# Substitutions in a minibinder against MsrA

The target is the peptide methionine sulfoxide reductase MsrA.

Target sequence: MSDAANEPQGTAVPGAERPERTEVATFGAGCFWKPEALYREVPGVVDTAVGYEGGHVANPSYEQVCSGTTGHAEVVRVTYDPEKVSYEELLDRFWDMHDPTQVNRQGPDIGDQYRTVIFTHTPEQEEAAQASKAERQKQYRDPIATSIEPATGFWMAEGYHQCYFEQRRSGSGLLGSLLGR

Starting binder sequence: STEGLSPEERRAVLLERFSILFDANTRDYNSALAYYLELRRTGSGSEEELEDVRHRMDGRTDLIIYHARQIRKQ

The two are predicted to dock like this:
Amino acid sequence: MSDAANEPQGTAVPGAERPERTEVATFGAGCFWKPEALYREVPGVVDTAVGYEGGHVANPSYEQVCSGTTGHAEVVRVTYDPEKVSYEELLDRFWDMHDPTQVNRQGPDIGDQYRTVIFTHTPEQEEAAQASKAERQKQYRDPIATSIEPATGFWMAEGYHQCYFEQRRSGSGLLGSLLGR
Amino acid sequence: STEGLSPEERRAVLLERFSILFDANTRDYNSALAYYLELRRTGSGSEEELEDVRHRMDGRTDLIIYHARQIRKQ
């Protein structure tokens, strides 16, 4: 069972209705700035958070992750209303937003922190992720490199990373304060 | 955390942290720039891909500047 209820809440999507029951999905698709921005546009997503998962260092900082020694991937945690968007749709968006055949990199970003990975919160998610990967493989000449792993704990990234492009566009929030806007 | 450190020790820890982040963002910026220029040279990148890389470069530039300022303050 996912422990999303024991982790800090993400940043609410403006205008999204929050149902009594939500589900959580966690994806690594390279630098987490763009994946978060894309998922926040999906109807049915109620909040997002960016962070670190899959490594051996507890409570990591961004500088520790960037050293390449923690084993963590940059990930987006997506909290969603399963009555409005399915996990399978979130998986389709995951494949579309990055090149899943790259190993320990995404485009120009090199390092295991940028690896393609799906952290699954339930056996149902693992089954769906494996089926989705097998189907998507038909579209790629090279093997899809995405690992499918049980979620073991999400570590919230620093505040200025949250909704990075949204904050940058508006010039407000924690990022705006950091940059002197 | 820098709690319990002398002012000199705190400055050293912060300088190290900001320098690591400055270097990491500079490295990622340079890699993105090289990637962007190669896509342009070969004509192999879609307009969407070029725009995505440019957005990453812009984000890295912001953080490079921020961390450079923090290093200077130490």
């Amino acid at each position: 069972m996912s422990d999303a209820a024991n982790e800090p809440q993400g940043t609410a999507v403006p205008g999204a209705e929050r149902p009594e029951r939500t589900e959580v999905a966690t994806f690594g698709a390279g630098c987490f700035w763009k994946p978060e921005a894309l998922y926040r546009e999906v109807p049915g997503v109620v909040d997002t958070a960016v962070g670190y998962e899959g490594g051996h260092v507890a409570n990591p900082s961004y500088e520790q992750v960037c050293s390449g020694t923690t084993g963590h991937a940059e990930v987006v945690r997506v909290t969603y209303d399963p009555e409005k968007v399915s996990y399978e749709e979130l998986l389709d968006r995951f494949w579309d937003m990055h090149d899943p055949t790259q190993v320990n990199r995404q485009g120009p970003d090199i390092g295991d922190q940028y690896r393609t990975v799906i952290f699954t919160h339930t056996p149902e998610q693992e089954e769906a992720a494996q089926a989705s990967k097998a189907e998507r493989q038909k579209q790629y000449r090279d093997p899809i490199a995405t690992s499918i792993e049980p979620a073991t704990g999400f570590w919230m990234a620093e505040g200025y990373h949250q909704c990075y492009f949204e904050q940058r566009r508006s010039g407000s929030g924690l990022l705006g304060s950091l940059l002197g806007r | 955390s820098t709690e319990g450190l002398s002012p000199e020790e705190r400055r050293a820890v912060l300088l190290e942290r900001f320098s690591i982040l400055f270097d990491a963002n500079t490295r990622d910026y340079n890699s993105a720039l090289a990637y962007y220029l190669e896509l342009r040279r070969t004509g192999s990148g879609s307009e969407e891909e070029l725009e995505d890389v440019r957005h990453r470069m812009d984000g890295r530039t912001d953080l490079i500047i921020y961390h450079a300022r923090q290093i200077r303050k130490q």

Every structure here is computed, and every statement about binding is a prediction from a modelled interface, not a measurement.

## Around the target's P108 loop

What happens when R56P puts a proline into the binder's second helix? R56 rests against the target's P108 and forms a salt bridge with its neighbour D109. The substitution is predicted to impair binding severely, and the starting design remains the incumbent, the best so far. The variant cannot be placed reliably on the target. Proline removes the positive charge and tends to disrupt a helix, and either effect could be responsible.

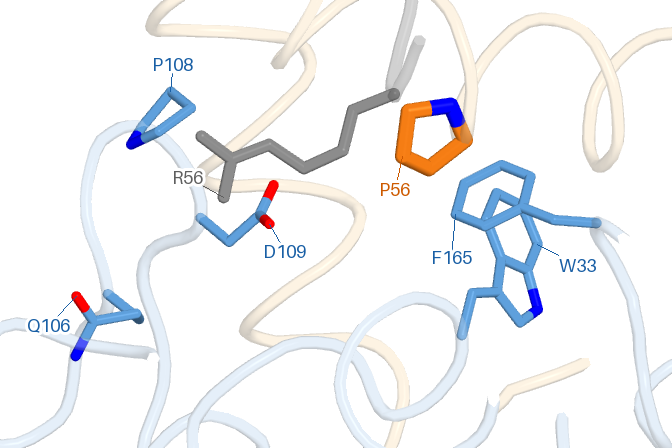
R56P overlaid on the incumbent's pose near target W33, P108 and D109, with the old side chain gray, the new one orange and the target's residues blue. These views use one predicted model apiece and draw its polar contacts as dashes; the text goes by what most predictions agree on, which may be fewer bonds.

How does the binder respond to R27V and Y35L together in its first helix? R27 only grazes the target's C66, while Y35 lies against the target's G107 and P108. The predicted effect is strongly negative, so neither is kept. No dependable bound arrangement emerges. Leucine may be a poor replacement for an aromatic ring lying on proline, and valine is less suited to a helix than arginine, but this design cannot separate the two.

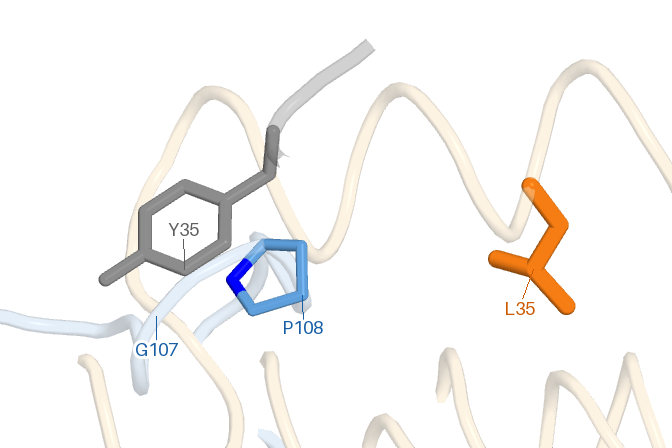
Y35L superimposed on the incumbent's pose, beside target G107 and P108.

## The target's E63 helix and C-terminal tail

What follows from pairing L21F in the first helix with D62V in the second? The binder's L21 touches the target's Y62 and E63. Its D62 forms salt bridges with the target's R168 and R181 and also meets L179. The modelled interface deteriorates sharply, and the incumbent stands. With no trustworthy complex to inspect, the cause is uncertain: phenylalanine may crowd the target's helix, or the loss of the acid facing the arginines may matter more.

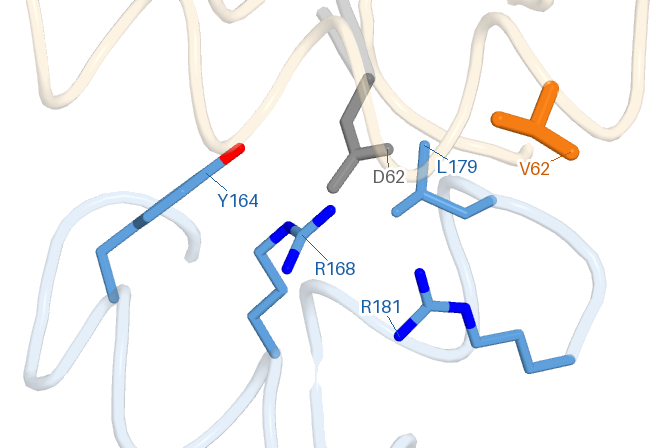
D62V laid over the incumbent's pose, among target Y164, R168, L179 and R181.

How do R17K and R69V fare together? In the first helix, R17 lies against the target's E63 and forms a salt bridge with it. In the second, R69 hydrogen-bonds to the backbone of the target's L179. This pair is predicted to improve binding, and both substitutions enter the incumbent.

K17 still touches E63, without the salt bridge, and V69 sits against the target's L178. The binder's D62 and I65 now reach the target's L175, and its Y66 reaches L174, while D62 lets go of L179 and R181. More nonpolar contact with this leucine-rich tail plausibly outweighs the lost polar bonds, though neither substitution can be credited alone.

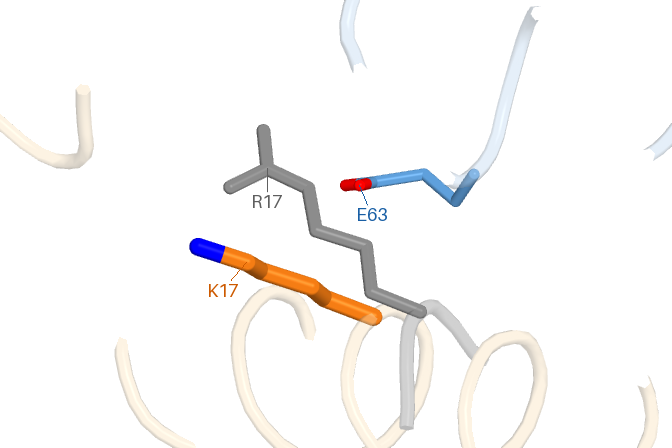
R17K next to target E63.

What does Q70L do near the end of the second helix? The binder's Q70 makes only glancing contact with the target's L178. Leucine here is predicted to be very harmful and is not carried forward. The design has no well-defined position on the target, and so faint an original contact does not explain so large an effect.

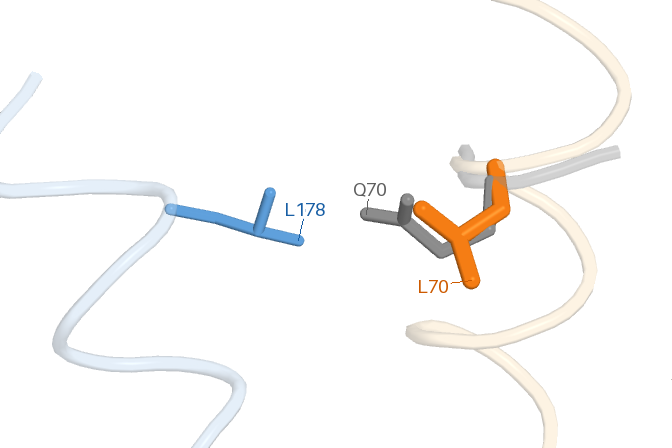
Q70L placed on the incumbent's pose, near target L178.

What about R27L by itself, in the first helix? In the incumbent, R27 donates a hydrogen bond to the backbone of the target's C66. The predicted effect is again strongly negative, and arginine stays. Modelling yields no reliable complex. A leucine side chain cannot make that bond, which suggests that the position needs a long, polar residue.

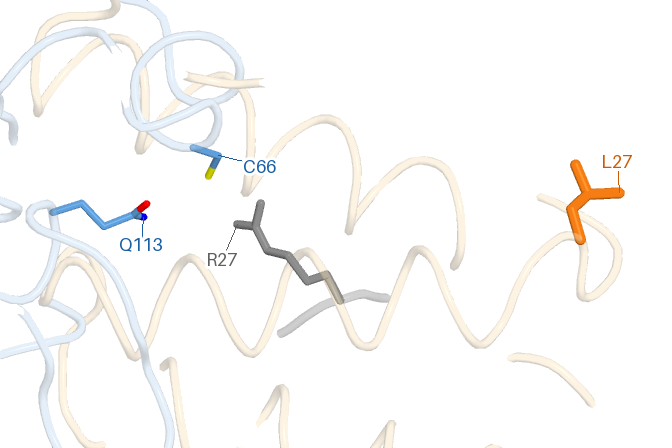
R27L overlaid on the incumbent's pose, with target C66 and Q113.

## Along the target's Y164, F165 and L175

What is the effect of H55N, in the second helix? The binder's H55 lies against the target's F165. The modelled interface improves, and N55 joins the incumbent. Asparagine keeps the contact with F165, and no other contact changes. A smaller, neutral side chain may fit more comfortably beside the ring, but the contacts alone do not account for the gain.

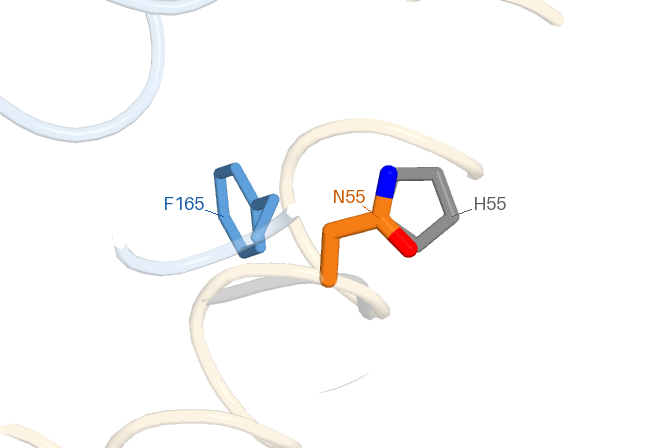
H55N beside target F165.

How does the second helix take G59S together with D62T? The backbone of the binder's G59 hydrogen-bonds to the target's Y164. Its D62 also bonds to Y164, touches the target's L175, and lies against R168 in a salt bridge. The combination is predicted to impair binding greatly, leaving the incumbent unchanged. No convincing bound structure results. Serine adds a side chain where the target comes close to the backbone, and threonine removes the charge facing R168. Both designs that replace D62 fare badly, but each carries another substitution, so its importance remains an inference.

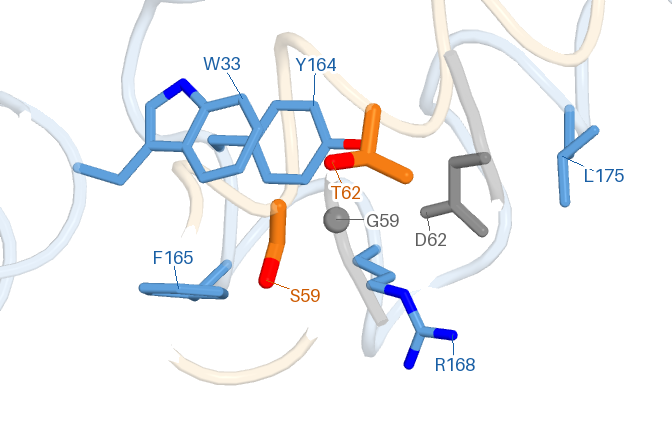
G59S and D62T superimposed on the incumbent's pose, with target W33, Y164, F165, R168 and L175.

What happens with I65F, a turn further along? The binder's I65 rests on the target's L175. Predicted binding is much impaired, and isoleucine is retained. The variant's placement is too uncertain to assign contacts. Phenylalanine is also nonpolar, so the original contact offers no clear explanation.

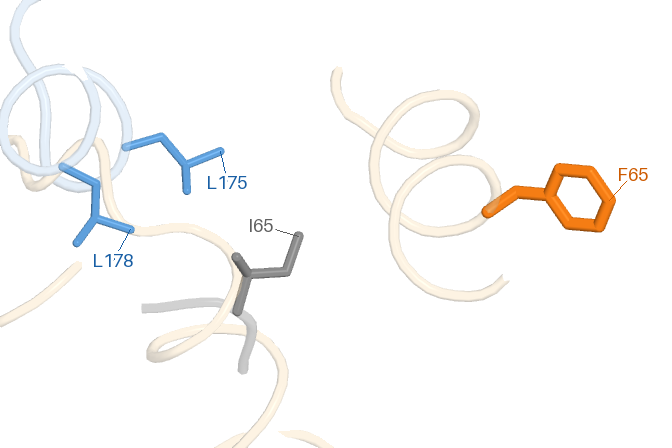
I65F laid over the incumbent's pose, near target L175 and L178.

## Near the target's C66, W33 and K34

How does R27I fare in the first helix? In the current incumbent, R27 just brushes the target's C66. The modelled interface deteriorates badly, so R27 remains. This design also lacks a reliable bound position. Leucine and isoleucine each give this result alone, and valine gives it alongside Y35L. Branching near the backbone cannot be the whole cause, since leucine lacks it. The shared loss of arginine's charge, reach and hydrogen bonding is likelier.

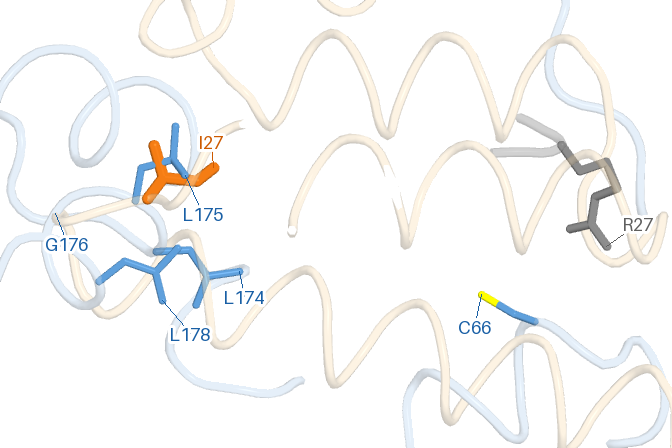
R27I placed on the incumbent's pose, with target C66, L174, L175 and L178.

What comes of combining D52W and Y66H in the second helix? The binder's D52 lies against the target's K34 in a salt bridge, and its Y66 touches the target's L174 and L178. The predicted effect is negative, and neither is adopted. W52 spreads across the target's K34, L38 and F165 but cannot pair with the lysine's charge. H66 keeps L174 and loses L178. The broader contact of tryptophan apparently fails to make up for the missing salt bridge, the reduced contact with the tail, or both.

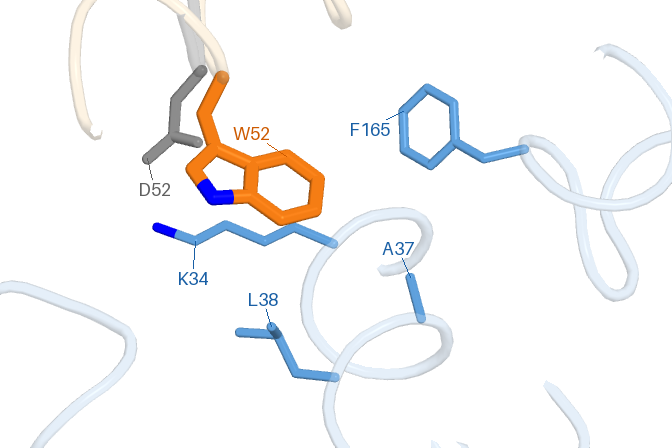
D52W among target K34, A37, L38 and F165.

What if K17H in the first helix accompanies L63R in the second? The binder's K17 touches the target's E63, while its L63 nestles against the target's W33 and Y160. This design is predicted to be very harmful to binding, and the incumbent holds. Its contacts cannot be read with confidence. Pushing a charged arginine into an aromatic patch that held leucine is a plausible cause, although the shorter histidine at position 17 may contribute.

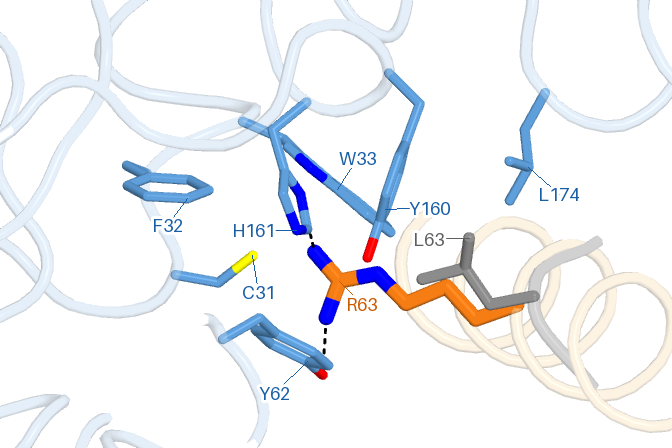
L63R with target residues including C31, W33, Y62 and Y160.

## The target's D109, Y114 and Y62

What does D28L do in the first helix? The binder's D28 hydrogen-bonds to the target's Y114 and sits close to the target's D109, another acid. The substitution is predicted to be helpful, and L28 becomes part of the incumbent.

Leucine lies against Y114. Elsewhere, the binder's R56 gains contact with the target's W33, and its R60 exchanges a hydrogen bond to Y114 for a salt bridge with D109. Removing the negative charge probably relieves repulsion and makes D109 a better partner for R60. A hydrogen bond can be worth giving up when it holds like charges together.

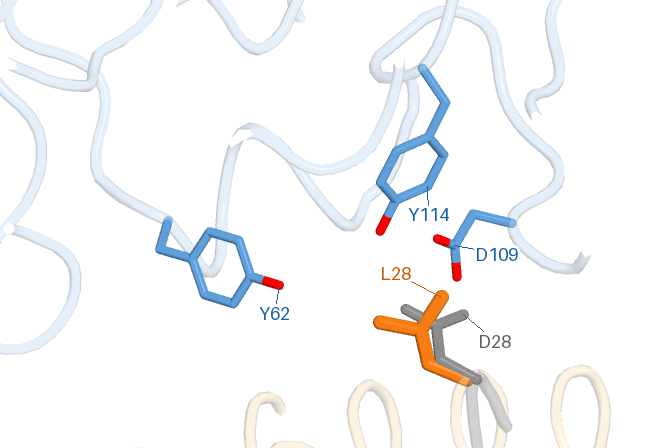
D28L beside target Y62, D109 and Y114.

What happens when L21G removes a side chain from the same helix? The binder's L21 contacts the target's Y62 and E63. The modelled interface improves greatly, making this design the incumbent.

G21 hardly meets E63, but nearby binder residues gain contacts: I20 reaches the target's S67, N25 hydrogen-bonds to Y62, and L28 touches D109. In exchange, the binder's Y35 loses the target's G107, G59 loses its backbone bond to Y164, and R60 leaves W33. Glycine usually destabilizes a helix, so the benefit probably comes from making room for its neighbours to settle against the target. The poor result with the larger L21F fits this reading, though that design also carries D62V.

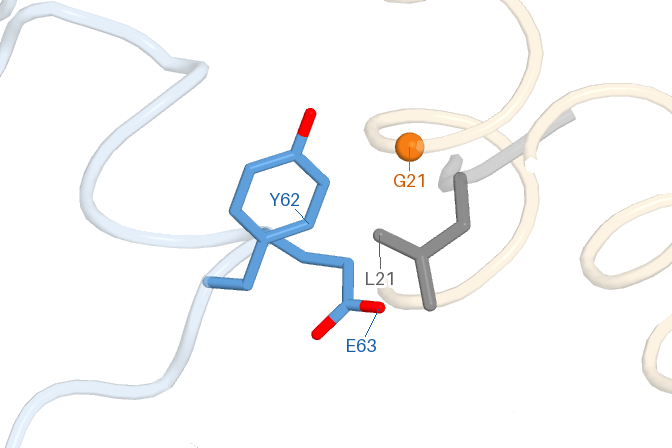
L21G facing target Y62 and E63.

## The target's tail leucines

How does I65Y fare in the second helix? The binder's I65 still rests on the target's L175. The substitution is predicted to be essentially harmless, with no clear benefit, so the incumbent keeps isoleucine. Y65 touches the target's L179 instead, and the binder's Y66 gains L178. Meanwhile, the binder's S31 stops packing against the target's P108, and its D58 loses a salt bridge with R168. These gains and losses may cancel. Ring size alone therefore cannot explain I65F; the hydroxyl group or the intervening substitutions may make the difference.

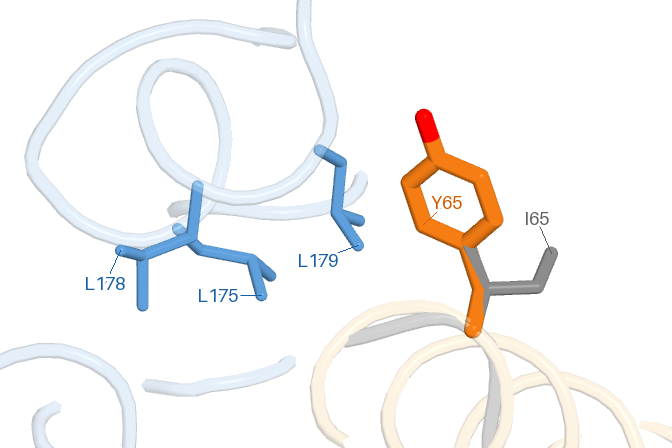
I65Y near target L175, L178 and L179.

## The interface as a whole

The best design overall carries R17K, L21G, D28L, H55N and R69V. It is predicted to bind far better than the starting design, and its interface is modelled with confidence.

Final binder sequence: STEGLSPEERRAVLLEKFSIGFDANTRLYNSALAYYLELRRTGSGSEEELEDVRNRMDGRTDLIIYHAVQIRKQ

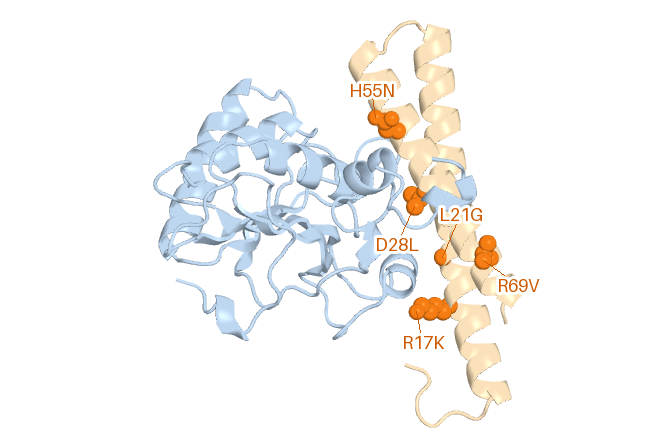
The final complex, with the target pale blue, the binder pale orange and the side chains that differ from the start shown as orange spheres.

Around the target's P108 loop, the predictions favor binder arginines at 56 and 60 to pair with D109, and leucine rather than an acid at 28, against Y114. The binder's S31, A32 and Y35 cover P108. Position 27 does best as arginine, which in the final model hydrogen-bonds to the backbone of the target's I110.

Along the target's E63 helix, they favor space at binder position 21, with K17, I20 and A24 supplying the packing. The binder's N25 and H67 add hydrogen bonds to the target's Y62 and E63, respectively.

On the binder's second helix, the favored pattern places acids opposite basic target residues: D52 faces K34, while D58 and D62 face R168. Nonpolar L63 meets the target's W33, Y62 and Y160, and compact N55 meets F165. The binder's I65 and Y66 lie on the tail leucines, with valine retained nearby at 69.

The predictions argue against proline at binder position 56, aliphatic residues at 27, leucine at 70 and, in the setting tried, phenylalanine at 65. Less certainly, because the evidence comes from paired substitutions, they discourage a charge at 63, a side chain at 59, and loss of the ring at 35, the tyrosine at 66 or the acids at 52 and 62.